# Fitting a minibinder to the loops of an L,D-transpeptidase domain

How can a small helical protein grip a surface made mostly of loops? This site, on the L,D-TPase catalytic domain-containing protein from Candidatus Yanofskybacteria, mixes aromatic rings with asparagines and exposed backbone. A binder has to cover the rings while leaving the polar groups with hydrogen-bond partners.

Target sequence: MIRKYAIFGAICFSFLFAYSASASSAGEIAYSDDGKPLPVSDPAMGPQTAPIPPNALNLPKKIVVDLSTQSLSYYYGDQYKVGEFKISSGLPRTPTPVGTFQIQSKIPIKAYAGRNYYLPNTKWNLKITSAGHYIHGAYWHNNFGRPMSHGCVNVSYADMSSLYSFADVGTSVIIRR

Starting minibinder, 68 residues: MSEESRKALAALELSIELLKRRGEDPETIAKMERLLELYREADSDEGRRAVFQRYYDLNQRVFGTGFV

This is the structural model for those sequences.
């Protein structure tokens, strides 16, 4: 059941790739940490009372970032929402790219460095562009719902552990306005 | 002190050291070092987050950009 995927993804991908040159990237310090410190009963994070049927777990996974609402939702298929939470995307001078992407790699722990910062031991990193944009945990602020970043999608540690466990390499990531 | 607060402390220390090695404005560095001292003196994670927010705001005002 294809709901208008093919038309939008191809065109946006080409154009946005040229615009992502301003992404910050950092030297990596990799540690073996799965990022799940505590067993948590499955938190009911935003799905209505509609349960996800067992056969839906085989549908393609999808992450949707809405820059206008500063939110992230993730799904099995098009309609089975697993969760939703506020995020912080790039500031106007360092925007988060719009388009359709795939998770390229999962890095449990890395360091980020830029011109004016060094942020060690950042947990749960999902690479979404070759230019170095990530969806990742952020321990340095608590203003999720407002743009804050140099272009990455910042997620609270409370929310990022669940998203990181959900996501696979190749999971679709749609970033839109 | 929580693990998140300890990581944020390390981030403050290393970021300020980076700016000092790059020869950034000494008055700005002094303000940032004062915030680091306030961070170390804070006795709750909530207080530490408030100090880090002040550091972030100062950093963004001076450099015109956010963190990663």
């Amino acid at each position: 059941m294809i709901r208008k995927y093919a038309i939008f993804g191809a065109i946006c991908f080409s154009f946005l790739f040229a615009y992502s040159a301003s992404a910050s990237s950092a030297g990596e310090i990799a540690y073996s940490d799965d990022g799940k410190p505590l067993p948590v009963s499955d938190p009911a994070m935003g799905p209505q009372t509609a349960p996800i049927p067992p056969n839906a777990l085989n549908l393609p996974k999808k992450i949707v970032v809405d820059l206008s609402t500063q939110s992230l939702s993730y799904y099995y298929g098009d309609q089975y929402k697993v969760g939703e939470f506020k995020i912080s995307s790039g500031l106007p001078r360092t925007p988060t790219p719009v388009g359709t992407f795939q998770i390229q790699s999962k890095i449990p722990i890395k360091a980020y460095a830029g011109r004016n910062y060094y942020l060690p031991n950042t947990k749960w990193n999902l690479k979404i562009t070759s230019a170095g944009h990530y969806i990742h945990g952020a321990y340095w602020h608590n203003n999720f719902g407002r743009p804050m970043s140099h272009g990455c999608v910042n997620v609270s540690y409370a929310d990022m552990s669940s998203l990181y466990s959900f996501a696979d390499v190749g999971t679709s990531v749609i970033i839109r306005r | 002190m929580s693990e998140e607060s300890r990581k944020a402390l390390a981030a403050l220390e290393l970021s300020i050291e980076l700016l000092k090695r790059r020869g950034e404005d000494p008055e700005t560095i002094a303000k940032m070092e004062r915030l680091l001292e306030l961070y170390r003196e804070a006795d709750s994670d909530e207080g530490r987050r408030a100090v880090f927010q002040r550091y972030y705001d100062l950093n963004q005002r001076v450099f015109g950009t956010g963190f990663v």

The binder met the site with helix 1, helix 3 and its C-terminal tail. Each step edited the binder and was compared with the reference, the best design up to that point. All structures and effects were computed, by predicting the complex and scoring its interface, rather than measured.

## Step 1: A to I at position 11

In helix 1, A11 rested against the target's Y139. Replacing it with isoleucine was predicted to destabilize the complex, so the starting design remained the reference. The variant could not be placed reliably, leaving crowding by the branched side chain as only a possible explanation.

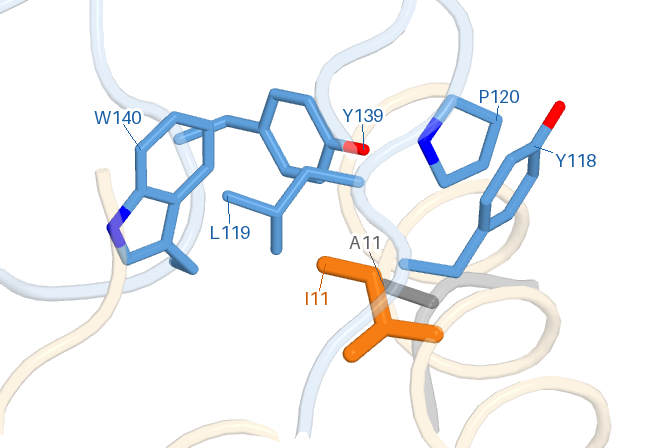
A to I at position 11, with the old side chain gray, the new one orange, and target residues including L119 and Y139 blue. These views use one predicted model apiece and draw its polar contacts as dashes; the discussion ignores those that don't recur across predictions.

## Step 2: A to L at position 10

The neighboring A10 had no lasting contact with the target. Leucine brought a predicted gain and entered the reference. It reached the target's P120, probably burying nonpolar surface that alanine was too short to cover.

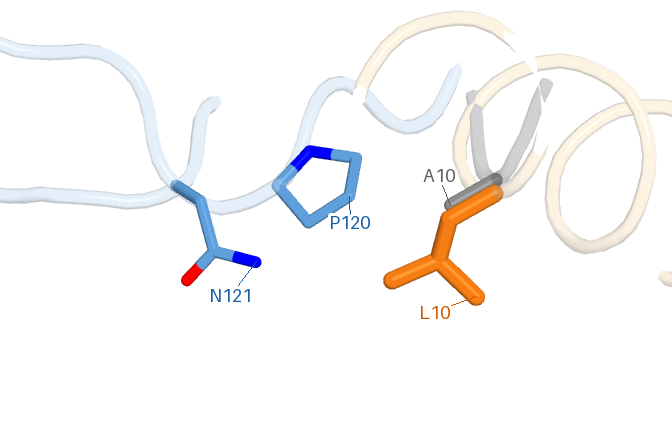
A to L at position 10, beside target P120 and N121.

## Step 3: R to Y at position 22

Further along helix 1, R22 lay against the target's R115 and hydrogen-bonded to its backbone. Tyrosine was far inferior by the score and was dropped. No dependable pose emerged, but a rigid ring may be unable to reproduce the bond made by arginine's long, flexible side chain.

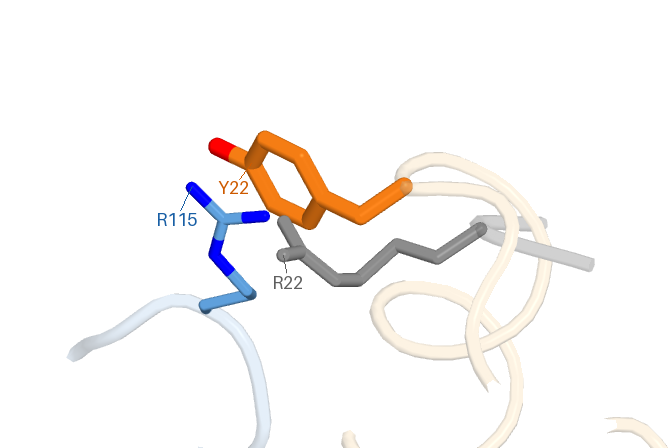
R to Y at position 22, beside target R115.

## Step 4: L to K at position 19

L19, also in helix 1, touched the target's N116. Lysine produced a large predicted loss, and leucine stayed. The modelled arrangement was uncertain, although the cost of partly burying a charge is a plausible cause.

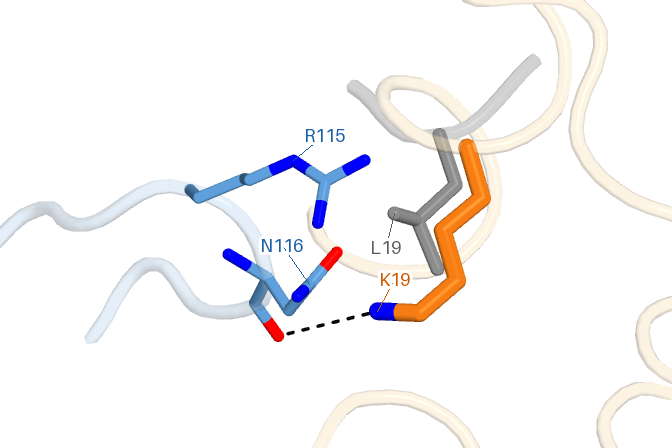
L to K at position 19, near target R115 and N116.

## Step 5: V to A at position 68

The binder's terminal V68 contacted the target's Y112, Y117, W140 and C152, while its backbone hydrogen-bonded to N154. Alanine was predicted to stabilize the complex greatly and was carried forward.

A68 still touched Y112 and W140, and its backbone now bonded to Y117 and to the backbones of target H150 and G151. Binder F67 gave up its own bond to H150. Elsewhere, binder K7 and T65 gained hydrogen bonds to target N121 and N116, respectively, and binder R49 met N142. The smaller side chain probably let the tail settle where its backbone paired better.

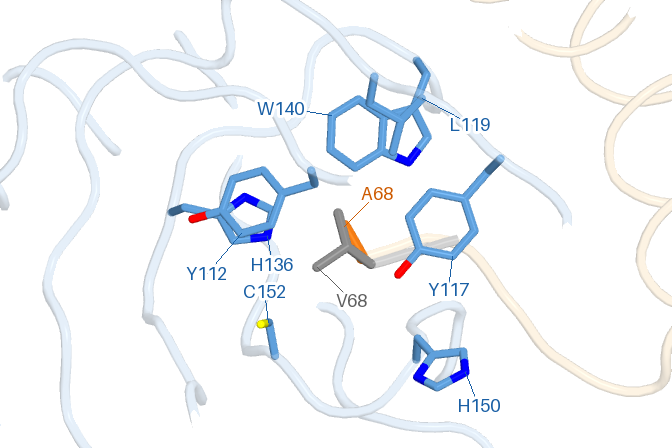
V to A at position 68, among target residues including Y112, Y117, W140 and H150.

## Step 6: G to P at position 66

In the tail, G66 only grazed the target's L91, N116, Y117 and M148 through H150. Proline caused a large predicted loss and was not kept. It pressed against target L91, T94, S149 and H150, but binder Q60 lost L91, R49 lost N142, and T65 bonded to N116 through its backbone instead of its side chain. The tail may need glycine's small size or conformational freedom.

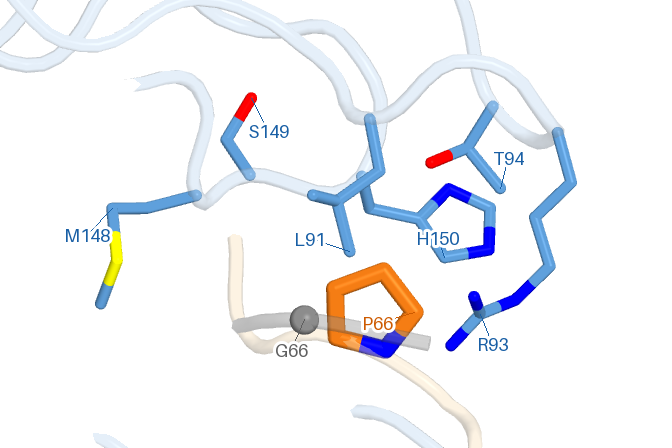
G to P at position 66, near target L91, T94, S149 and H150.

## Step 7: K to N at position 7

K7 in helix 1 touched the target's N121 and Y139 and bonded to the N121 backbone, but sat near the target's positively charged K123. Asparagine was superior by the score and joined the reference. It kept both contacts and a hydrogen bond to N121. Relief of charge repulsion likely helped, even though binder R22 now lay near the like charge of target R115.

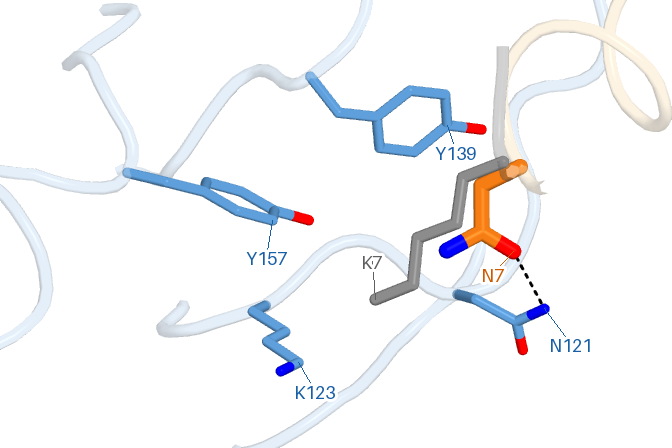
K to N at position 7, with target N121, K123 and Y139.

## Step 8: E to I at position 3

Early in helix 1, E3 formed a salt bridge with the target's K123. Isoleucine left the score about level, so the reference stood. I3 made no persistent contact, while binder S15 picked up target Y117. The salt bridge may be worth little, as is common where water competes for the charges.

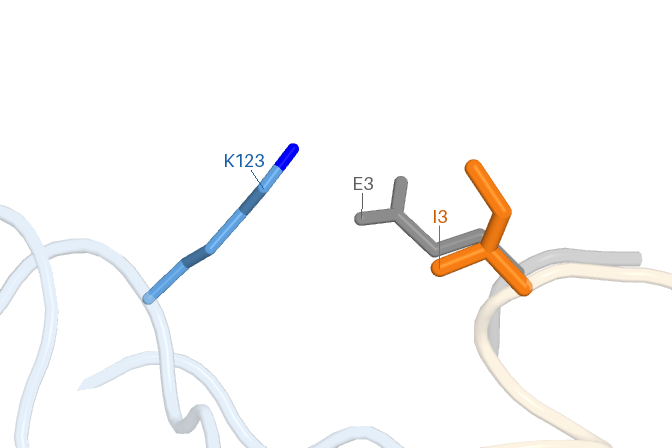
E to I at position 3, near target K123.

## Step 9: A to L at position 11

In the current reference, A11 sat against the target's L119. Leucine was predicted to destabilize the complex severely and was discarded. It touched target L119, P120, Y139 and W140, yet in helix 3, R49 and N59 lost their packing against target N142 and N116. Together with the isoleucine result, this suggests that extra bulk here disturbs the seating of the binder.

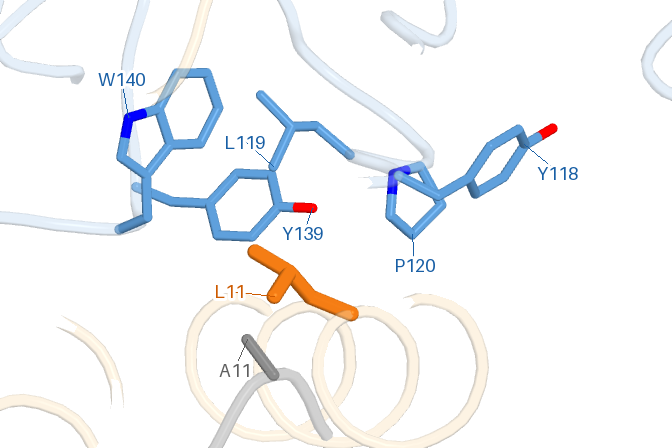
A to L at position 11, among target L119, P120, Y139 and W140.

## Step 10: R to A at position 49

R49 in helix 3 bonded to the backbone of the target's H141 and leaned on N142. Trimming it to alanine made no clear predicted difference, and arginine was retained. A49 scarcely reached N142, and binder T65 lost its bond to N116, while binder Y56 gained contact with W140. Either that compensated, or arginine contributed little.

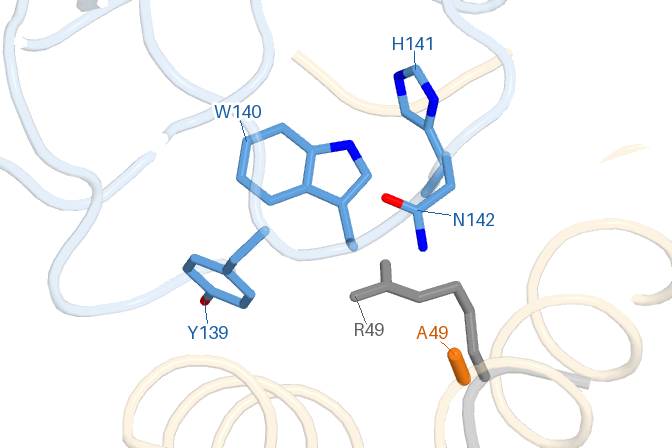
R to A at position 49, near target H141 and N142.

## Step 11: A to S at position 8

A8 in helix 1 lay on the target's Y139. Serine scored about the same and was not adopted. It preserved that contact, suggesting that a small polar group is tolerated, although binder A68 lost its backbone bond to G151.

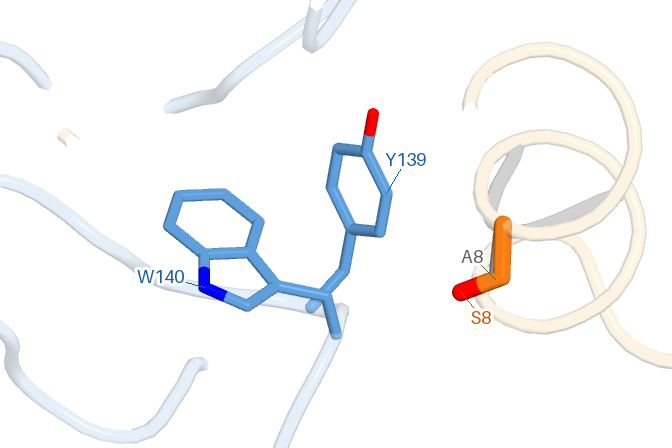
A to S at position 8, beside target Y139 and W140.

## Step 12: A to I at position 8

The same alanine, still against target Y139, was next replaced with isoleucine. Neither a predicted gain nor a loss followed, and alanine remained. I8 reached both Y139 and W140, while binder T65 lost its bond to N116. Position 8 apparently had more room than position 11, but filling it earned nothing overall.

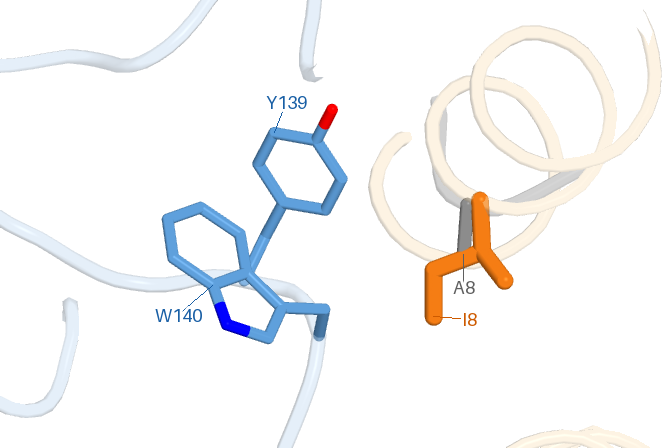
A to I at position 8, beside target Y139 and W140.

## Step 13: G to A at position 66

G66 lightly brushed the target's L91, Y117 and M148 through H150. Alanine was inferior by the score, so glycine stayed. The methyl group met L91, S149 and H150, and the tail regained backbone bonds to H150 and N154. However, binder N59 and Q60 lost packing contacts, and T65 lost its bond to N116. As with proline, a side chain here seemed to shift the tail at its neighbors' expense.

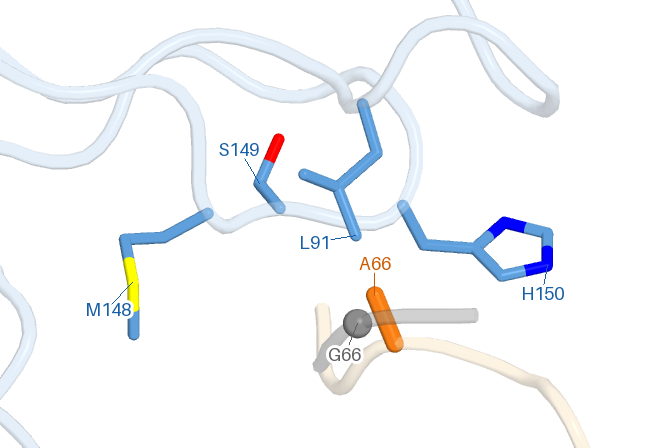
G to A at position 66, near target L91, S149 and H150.

## Step 14: F to D at position 67

The tail's F67 nestled against the target's Y117, L119 and W140. Aspartate gave a large predicted loss and was rejected. It found no stable partner, binder A68 lost its hold on Y112 and Y117, and T65 no longer bonded to N116. The phenyl ring probably anchors the tail on a hydrophobic patch that suits a carboxylate poorly.

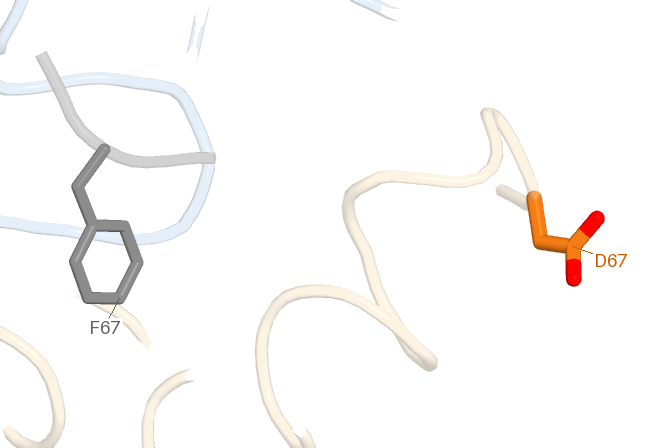
F to D at position 67, with the old binder overlaid on the new pose.

## Step 15: E to R at position 3

Arginine reversed the charge of E3, the salt-bridge partner of target K123. The score was essentially unchanged, and glutamate was kept. R3 placed a like charge near K123 without evident penalty, again suggesting that this pairing mattered little.

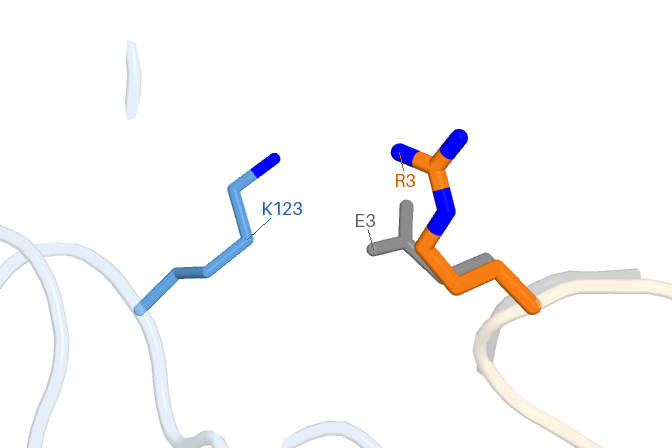
E to R at position 3, near target K123.

## Step 16: E to D at position 4

E4 in helix 1 contacted the target's Y139 and Y157. Shortening it to aspartate was neutral by the score, leaving the reference in place. D4 still reached both rings, so the extra length seemed unnecessary, although binder T65 lost its bond to N116.

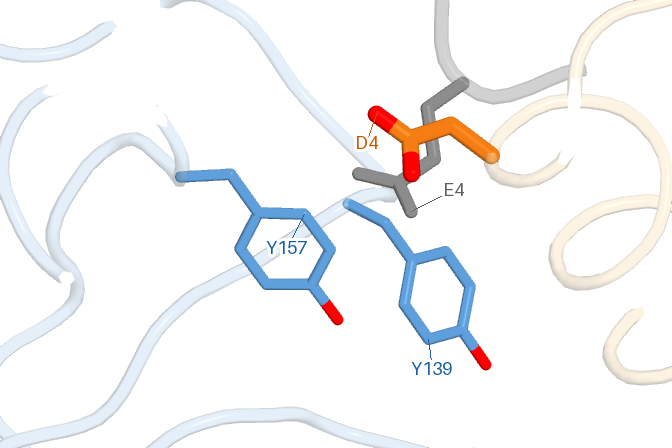
E to D at position 4, beside target Y139 and Y157.

## What this target wants from a binder

The best design combined A to L at position 10, V to A at position 68 and K to N at position 7. It was far superior to the start by the score, with a confidently predicted interface.

Final sequence: MSEESRNALLALELSIELLKRRGEDPETIAKMERLLELYREADSDEGRRAVFQRYYDLNQRVFGTGFA

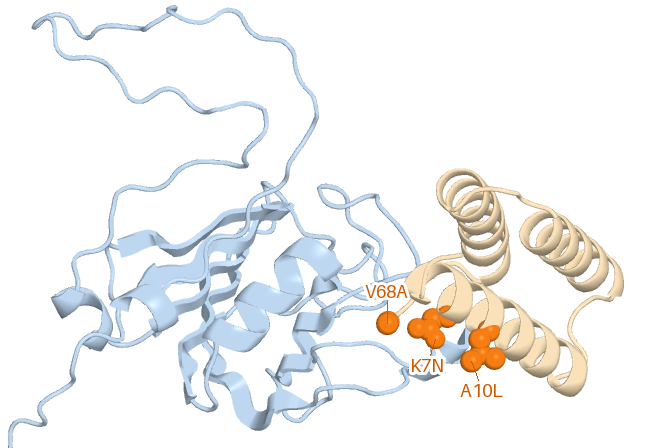
The final complex, with the target pale blue, the binder pale orange and the edited side chains as orange spheres.

In the tail, the predictions favor a hydrophobic ring between two small residues: glycine at 66, phenylalanine at 67 against target Y117, L119 and W140, and alanine at 68, whose backbone pairs with target H150 and G151.

Along helix 1, they favor a neutral hydrogen-bonding residue at 7, leucine at 10 to cover target P120, alanine at 11, leucine at 19 and arginine at 22. Positions 3, 4 and 8, like 49 in helix 3, tolerated the edits tried. The binder's F52, Q53, Y56 and N59 also made modelled contacts, but their importance went untested.

The predictions argue against bulk at 11, a side chain at 66, lysine at 19, tyrosine at 22 and aspartate at 67. At 11 and 66, extra local contact came with losses elsewhere, so an edit is best judged across the whole interface.